# Two Helices on a Strand-and-Loop Surface

The surface our binder covers is mostly a face of strands, with loops crowding its edge. The strands offer oily side chains mixed with polar ones. The loops add charges of both signs and stretches of exposed backbone. All of this belongs to a DUF3237 domain-containing protein from Eubacteriales. The binder is a 66-residue minibinder that meets this surface with two helices and a loop. Structures and outcomes alike are computed: models generate the complexes, and the binding effects are predicted from them, never measured.

Target sequence: MNFEELFTLHIEINEQTLLENLHGDSVVMISFTGTATGKYFTGKVLPGGVDTQIIGKDKERHTLSARYILEGKDFNGDDCKIYIENNGYAVKNPNNVLFRTYPKIITNSKALSFLNHELLTGEVISTDKGIYIKFYRAV

Starting binder sequence: GAEELKKILRKLLSALQKGDISAIQAAADVVKLLSVYVMFHGDDDDYKEIKELIKQVEKEIEKLKQ

Co-folded model of the target and the binder:
């Protein structure tokens, strides 16, 4: 199975809010903004995007669930929005990939509607240029 | 694994120590995200060094913002 890159988000983190729980799961809520670039879509993250991370008491479970809307242009140059619900898990022995994800999308772009029938994956990547989220489809 | 994170942090630290203001945003975002990650995963010696590199990067960011 091969993967085609769709677009990449360059993330800017605004705030982080922690609920540390010694008796169960802990929660981190991260607000962010950013820009999107790629073959299939170019745009920006609209206000209100949040990444909620849950870390289990045993430290073995570390998940994320991010919800946000992008605004920009599809590959035909038409204005559109993309809702993304990005769910995933922290990598246990990370290199530059910190999380692997399986996103769900909703879009008003006719050109991008084919993504609803694709297997989508994502990577949250730490680099010396910042934090990136790459989105792929299986081909 | 942890070696690539240390390499990233050392590159950011070096850029900041050379006065590269353009690295501030990238460094701030990387240390914010990695701080969450190491808070809950950082019991061994590799993550102790990552925590120290994070602190050094944060100090250099503050110097450049003055």
């Amino acid at each position: 199975m091969n993967f085609e890159e769709l677009f990449t988000l360059h993330i800017e983190i605004n705030e982080q809010t922690l609920l540390e729980n010694l008796h169960g799961d802990s929660v981190v809520m991260i607000s962010f903004t950013g820009t999107a670039t790629g073959k299939y879509f170019t745009g920006k993250v609209l206000p209100g995007g949040v990444d909620t991370q849950i870390i289990g008491k045993d430290k073995e479970r570390h998940t994320l669930s991010a919800r946000y809307i992008l605004e920009g242009k599809d590959f035909n140059g038409d204005d559109c929005k993309i809702y993304i619900e990005n769910n995933g898990y922290a990598v246990k022995n990370p290199n530059n990939v910190l999380f692997r994800t399986y996103p769900k999308i909703i879009t008003n772009s006719k050109a991008l509607s084919f993504l609803n029938h694709e297997l989508l994956t994502g990577e949250v990547i730490s680099t010396d240029k910042g934090i990136y989220i790459k989105f792929y489809r299986a081909v | 694994g942890a070696e690539e994170l240390k390499k990233i942090l050392r590159k950011l630290l070096s850029a900041l120590q050379k006065g590269d203001i353009s690295a501030i945003q990238a460094a701030a975002d990387v240390v914010k995200l990695l701080s969450v990650y190491v808070m809950f995963h950082g019991d061994d010696d590799d993550y102790k060094e990552i925590k120290e590199l994070i602190k050094q990067v944060e100090k250099e960011i503050e110097k450049l913002k003055q």

At the start, binder helix 1 covers one side of the site. Its L5 touches the target's L98, I8 meets the target's S126 and T127, and K11 sits by the target's D128. Binder helix 2 runs along the strands. The side chains of D29 and K32 both hydrogen-bond to the backbone of the target's I13, F40 sits among the target's L18, S26 and I55, and Y37 reaches the backbone of the target's V91. In the loop that follows, binder D43 forms a salt bridge with the target's K59.

Each round mutates the current best design, the parent. Changes carry forward only if the result outperforms that parent in silico.

## Helix 2 along the strands

Round 1 brings Q25R + K32Y, both on helix 2. The pair is predicted to destabilize the complex by a wide margin, so the parent stays. R25 keeps Q25's contact with the target's E12, and its side chain adds a hydrogen bond to the backbone of I13. Y32 still rests against the target's I13 and Q16, but K32's hydrogen bonds to both are gone. Perhaps a bulky aromatic ring fits poorly here, though the two mutations can't be separated.

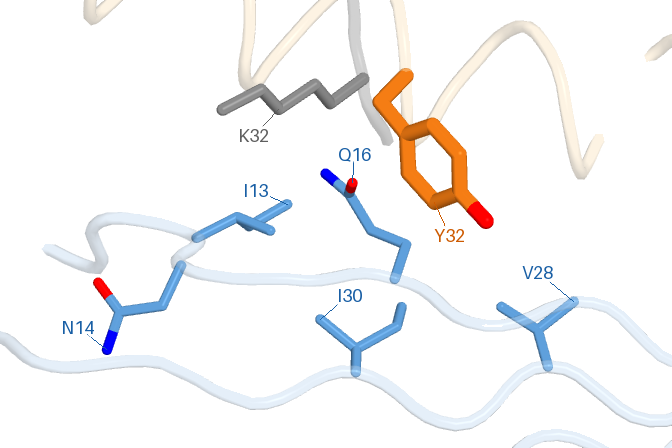
K32Y on the binder, with the old side chain in gray, the new one in orange, and target residues I13, N14, Q16, V28 and I30 in blue. These views use one predicted model apiece and draw its polar contacts as dashes; the discussion ignores those that don't recur across predictions.

Round 2 combines K32I + F40R + D43E. Predicted binding is essentially unchanged, and the parent stays. I32 touches the target's I13 without any hydrogen bond. R40 leaves the target's L18, S26 and I55 for K59, H62 and A90, and its side chain bonds to the backbone of V91. E43 loses the salt bridge with the target's K59. The new polar contacts of R40 may offset what is lost.

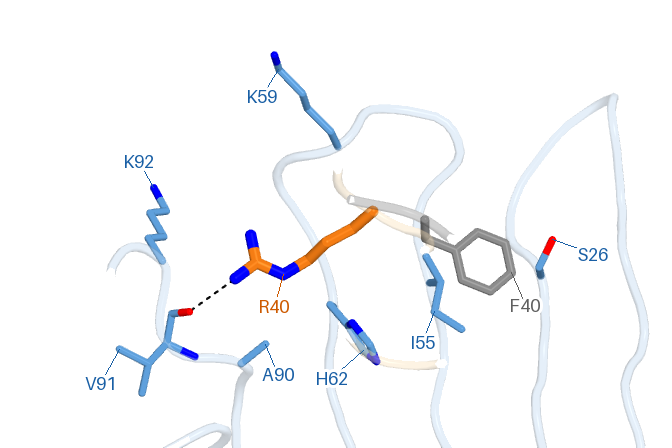
F40R on the binder, near target residues S26, I55, K59, H62, A90, V91 and K92.

Round 3 tries V30I + Y37I. Again the modelled interaction is about level with the parent, which stays. I30 of the binder gives up the target's I131 for S126 and keeps G130. I37 loses Y37's contacts with the target's A90 and P94 and its bond to the V91 backbone, and settles against L98 and F99 instead. Those oily contacts may compensate for the missing hydrogen bond.

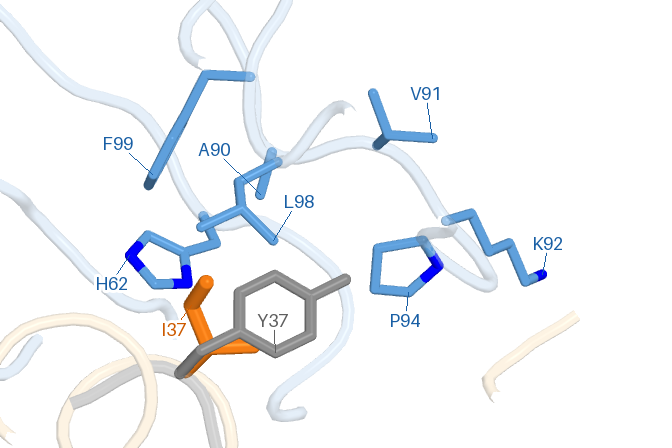
Y37I on the binder, near target residues H62, A90, V91, K92, P94, L98 and F99.

Round 4 is D29E + Y37F. This one is expected to hurt badly, and the parent stays. The model offers no dependable placement, so there are no new contacts to read. In the parent, D29 touches the target's E12 and bonds to the I13 backbone, while Y37 bonds to the V91 backbone. F37 lacks the hydroxyl, but I37 lacked it too at no clear cost. Suspicion therefore leans toward the longer E29, without proof.

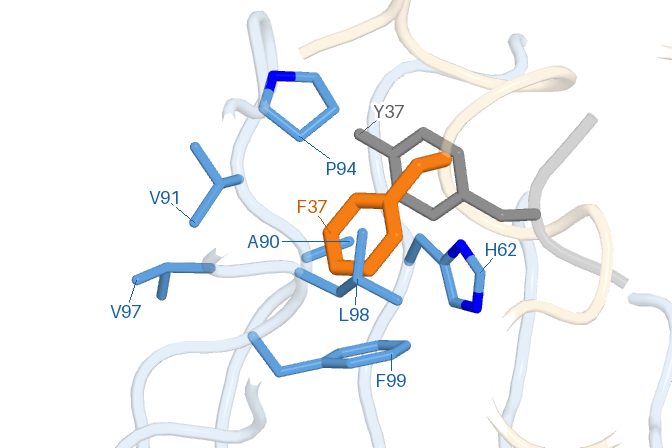
Y37F on the binder, laid onto the earlier design's pose, near target residues H62, A90, V91, P94, V97, L98 and F99.

Round 5 pairs K32H + F40Y. It strongly underperforms the parent in silico, and the parent stays. H32 touches the target's Q16 but no longer I13, and both of K32's hydrogen bonds vanish. Y40 keeps the target's I55 while losing L18 and S26. Nearby, binder V30 and M39 lose their contacts with the target's I131 and L18. One possible reason is that Y40 brings a polar hydroxyl to an oily spot, which R40 had left altogether.

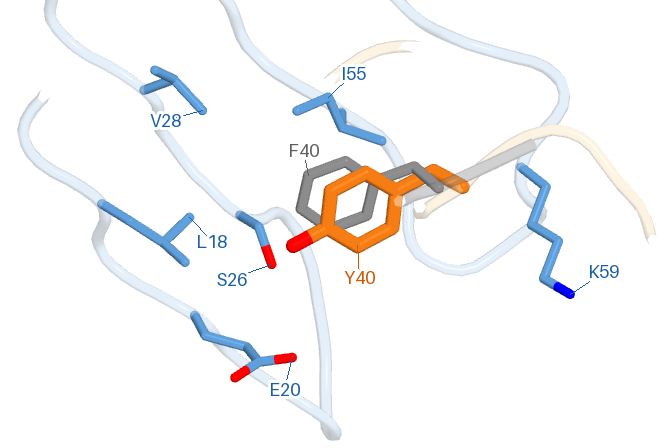
F40Y on the binder, near target residues L18, E20, S26, V28, I55 and K59.

## Helix 1 and the neighbouring loops

Round 6 moves to helix 1 with L5F + I8E, plus Q25M on helix 2. The complex is predicted to be plainly weaker, so the parent stays. F5 keeps the target's L98 and adds N96. E8 gains hydrogen bonds to the target's S126 and the T127 backbone, and also touches D128. M25 stays on the target's E12. Meanwhile K32 loses its bond to the I13 backbone. New hydrogen bonds don't rescue this design, perhaps because E8 sets one negative charge beside another at D128.

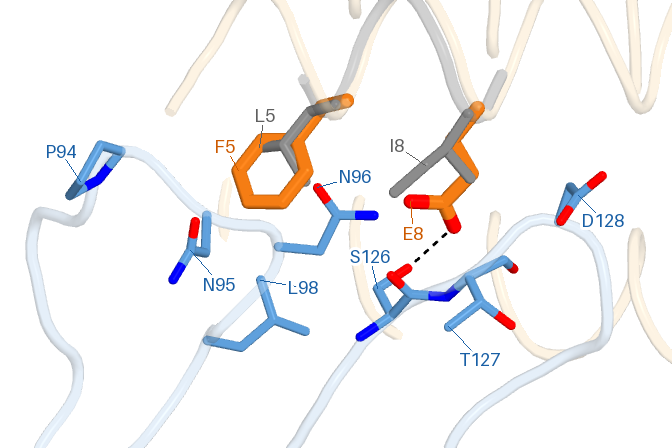
I8E and L5F on the binder, near target residues P94, N95, N96, L98, S126, T127 and D128.

Round 7 is K11Y + D29F + H41E. The modelled interaction gets much weaker, and the parent stays. Once more the pose can't be trusted, so we have only the old contacts: K11 by the target's D128, D29 bonded to the I13 backbone, H41 bonded to H62. F29 cannot make D29's side-chain hydrogen bond, which may matter, but three mutations arrive together and none is isolated.

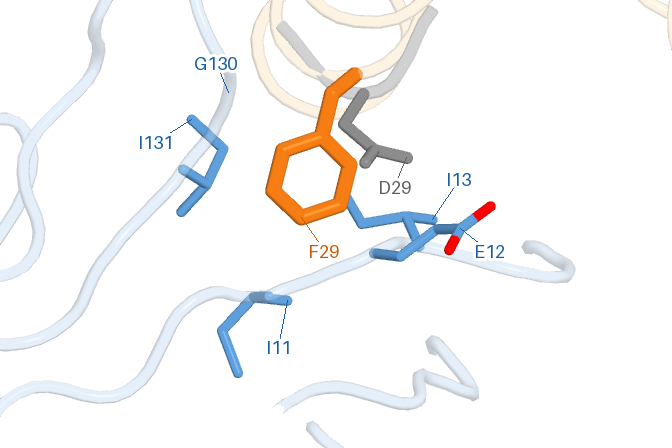
D29F on the binder, near target residues I11, E12, I13, G130 and I131.

Round 8 carries I8F + A26V + D43E. It is predicted to diminish binding severely, and the parent stays. F8 holds the target's S126 and T127 and adds D128. V26 remains against the target's K129, E43 drops the salt bridge with K59, and binder V30 loses I131. E43 was also present in the level round 2, so it is a weaker suspect. F8 may be the burden, a large oily ring against polar neighbours.

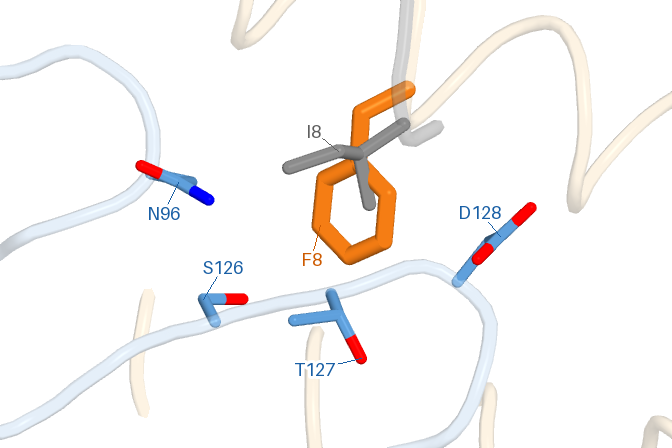
I8F on the binder, near target residues N96, S126, T127 and D128.

## The middle and far end of helix 2

Round 9 joins A2T + V36I + F40W. The combination is predicted to stabilize the complex, and all three mutations pass into the new parent. T2 gives up A2's backbone-to-backbone hydrogen bond with the target's P94 and now only grazes it. I36 extends V36's contact with the target's V28 to Q16 and I30. W40 leaves L18, S26 and I55 and lies on the target's K59. The larger oily side chain of I36 may cover the strands better, but nothing here isolates its share from W40's.

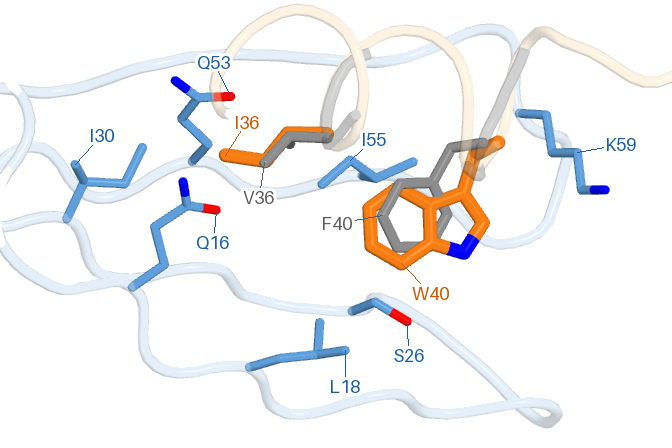
F40W and V36I on the binder, near target residues Q16, L18, S26, I30, Q53, I55 and K59.

Round 10 tests L34E + I36M. The result plainly underperforms in silico, and the parent stays. E34 exchanges the target's L98 for a hydrogen bond with S126. M36 keeps the target's V28 and I30 but loses Q16. Further off, K11's salt bridge with the target's D128 disappears. A likely reason is that E34 puts a charge where leucine had an oily partner.

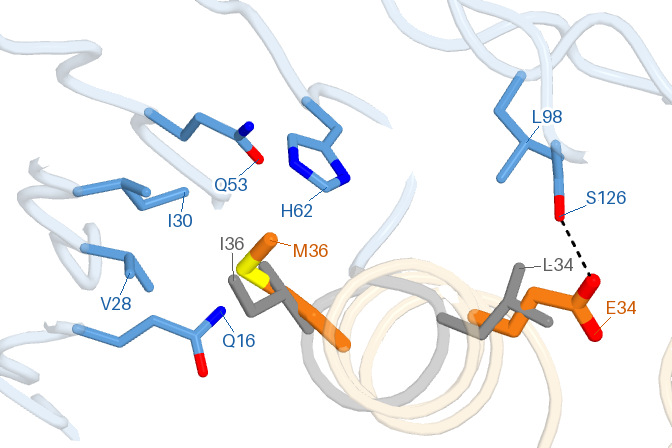
I36M and L34E on the binder, near target residues Q16, V28, I30, Q53, H62, L98 and S126.

## Helix 1 again, and the start of helix 2

Round 11 is L12F + Q25K + D29S. No real difference is predicted, and the parent stays. F12 keeps the target's D128 and adds T127, while K25 remains beside E12. S29 lets go of E12, yet its side chain still bonds to the backbone of the target's I13. That preserved bond may be why S29 is tolerated in a way E29 and F29 were not.

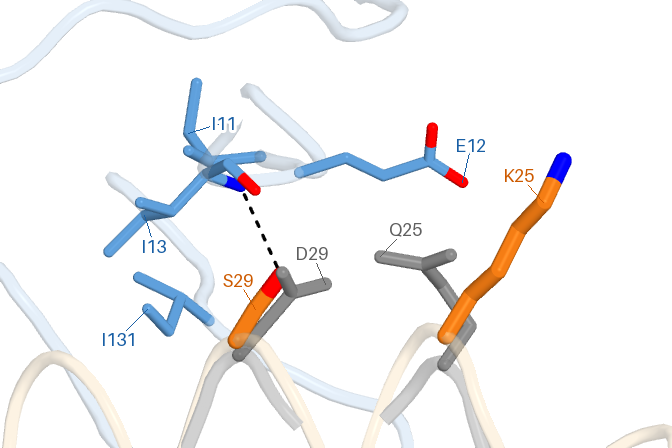
D29S and Q25K on the binder, near target residues I11, E12, I13 and I131.

Round 12 makes E4Q + L5A + Q25N. Predicted binding drops sharply, and the parent stays. Q4 keeps the target's N95 but loses N96. A5 no longer reaches L98 and merely brushes N95, and N25 has no lasting contact at all. K32 also loses its bond to the I13 backbone. The missing oily bulk at position 5 is a reasonable suspect, though not a proven one.

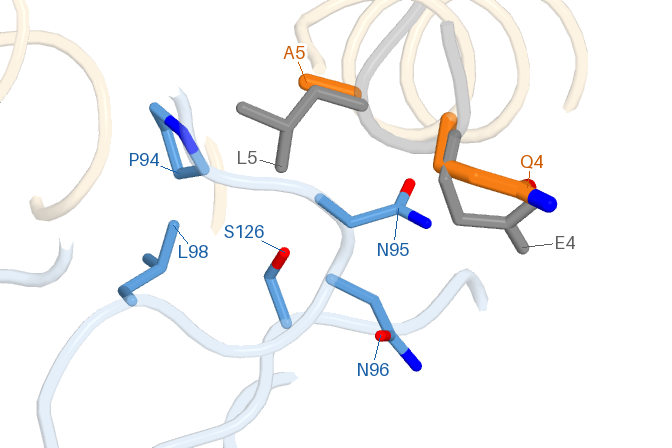
E4Q and L5A on the binder, near target residues P94, N95, N96, L98 and S126.

Round 13 has L5F + K11P + D43L. The complex is predicted to be less stable, by a clear amount, and the parent stays. F5 holds the target's L98 and gains P94. P11 still touches D128 but loses K11's salt bridge, and L43 no longer pairs with K59. Proline tends to disturb a helix, which may count against P11. F5, for its part, also appeared in the weaker round 6.

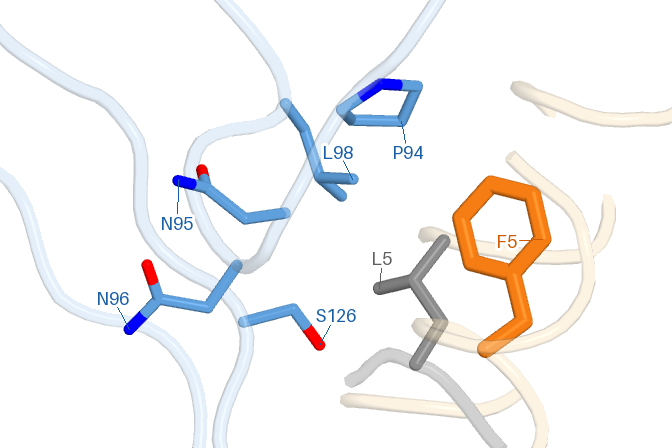
L5F on the binder, near target residues P94, N95, N96, L98 and S126.

## Back along helix 2

Round 14 offers K32T + H41V. It is expected to help, and both mutations join the new parent. On paper T32 loses ground: no bond to the I13 backbone, no contact with Q16, only a touch on the target's I13. V41 grazes the target's K59, just as H41 did. Around them, I36 reaches the target's I55, and W40 gains a backbone-to-backbone hydrogen bond with K59 and a contact with R61. Perhaps the smaller, uncharged T32 simply sits more easily against I13.

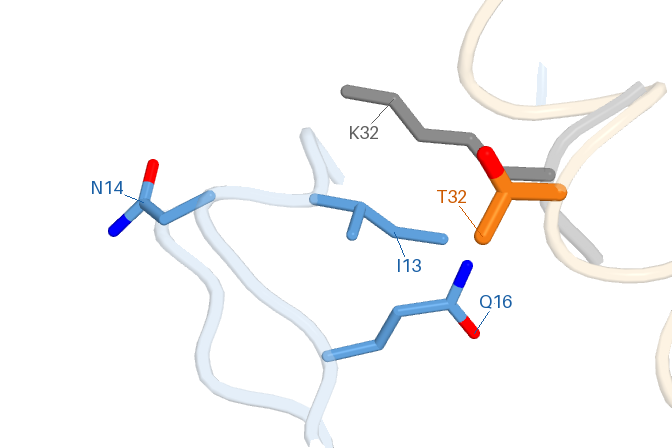
K32T on the binder, near target residues I13, N14 and Q16.

Round 15 combines G1Q + K11Y + I36Y. The design comes out about even, so the parent stays. Q1 skims the same target loop as G1, and Y11 keeps its place on the target's D128. Y36 loses I30 but holds V28 and I55, and it adds L18 and a hydrogen bond with Q16. A ring with a hydroxyl may suit this mix of oily and polar neighbours.

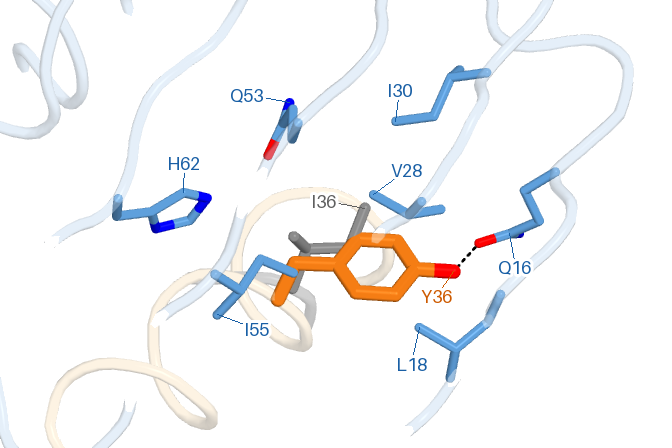
I36Y on the binder, near target residues Q16, L18, V28, I30, Q53, I55 and H62.

Round 16 is D29S + M39R. The modelled interaction weakens plainly, and the parent stays. S29 keeps its bond to the I13 backbone but loses the target's E12. R39 leaves L18 and I55 to form a salt bridge with E20. W40 loses its bond with K59 and its contact with R61. Since S29 was present in a level round, M39R looks the likelier burden, a charge replacing an oily side chain.

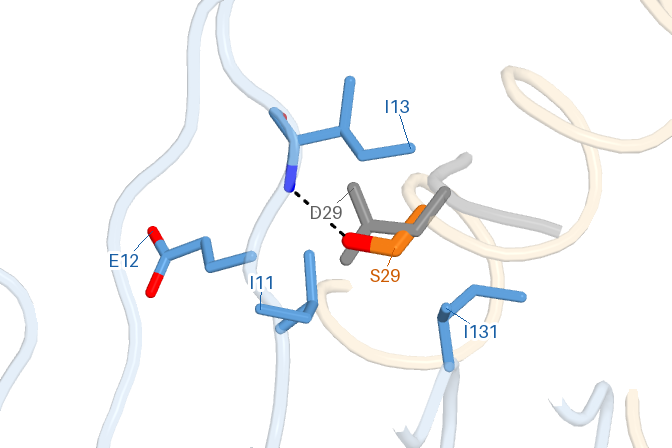
D29S on the binder, near target residues I11, E12, I13 and I131.

Round 17 brings L12F + Q25K + Y37P. It is predicted to weaken binding clearly, and the parent stays. F12 remains on the target's D128, and K25 touches E12 while bonding to the I13 backbone. P37 loses the target's A90, P94 and L98 and the bond to the V91 backbone. W40 again loses K59's backbone and R61. F12 and K25 both featured in level round 11, so P37 is the main suspect, probably because proline disturbs the helix.

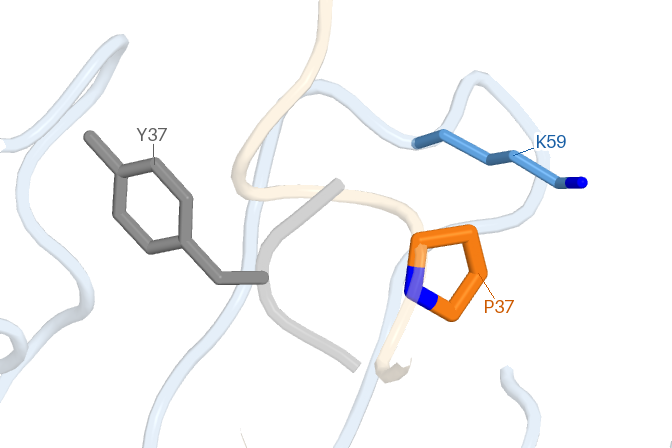
Y37P, with the old binder laid onto the new pose, near target residue K59.

## The finished complex

The best design is therefore the parent from round 14, carrying A2T + K32T + V36I + F40W + H41V. It is predicted to bind more strongly than the starting design.

Final binder sequence: GTEELKKILRKLLSALQKGDISAIQAAADVVTLLSIYVMWVGDDDDYKEIKELIKQVEKEIEKLKQ

In its model, W40 spans the target's K59, R61, H62, A90, V91 and K92, and its side chain bonds to the backbone of R61. I36 lies over V28, I30 and I55, while binder D44 now forms the salt bridge with K59.

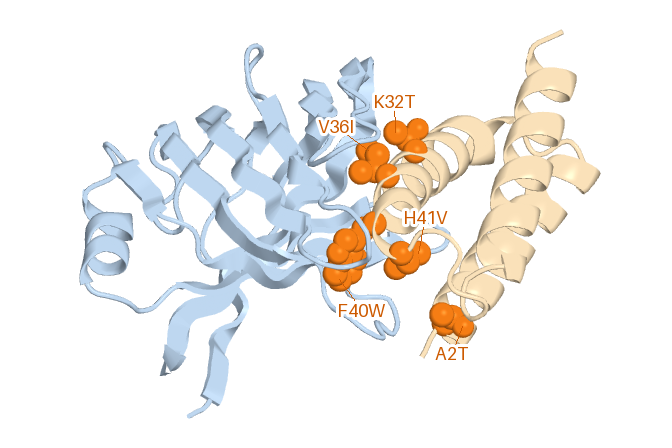
The whole final complex, with the target in pale blue, the binder in pale orange, and the side chains that differ from the start as orange spheres.

## What this target wants from a binder

The predictions favor oily side chains of the right size on helix 1. L5 against the target's L98 and I8 by S126 and T127 were never improved: alanine or phenylalanine at 5, and glutamate or phenylalanine at 8, appeared only in weaker designs, always with company.

At the start of helix 2, they favor a short side chain at 29 that can bond to the I13 backbone. Aspartate is safest. Serine was level once and part of a weaker design once, while glutamate and phenylalanine came with collapses. Position 32 seems to want something compact: threonine came with a gain and isoleucine with a level result, but tyrosine and histidine with heavy losses.

Further along, isoleucine at 36 suits the strands, and tyrosine is tolerated. Leucine at 34 and methionine at 39 are best left oily. Tryptophan at 40 came with a gain and arginine held level, whereas tyrosine fared badly. Tyrosine at 37 is worth keeping, although isoleucine held level there.

What should be avoided? Proline within the helices, and charges placed where oily contacts already work. Be wary, too, of counting hydrogen bonds: E8 gained some in a weaker design, and T32 lost one in a stronger design. Most mutations travelled in groups, so these are leanings, not rules.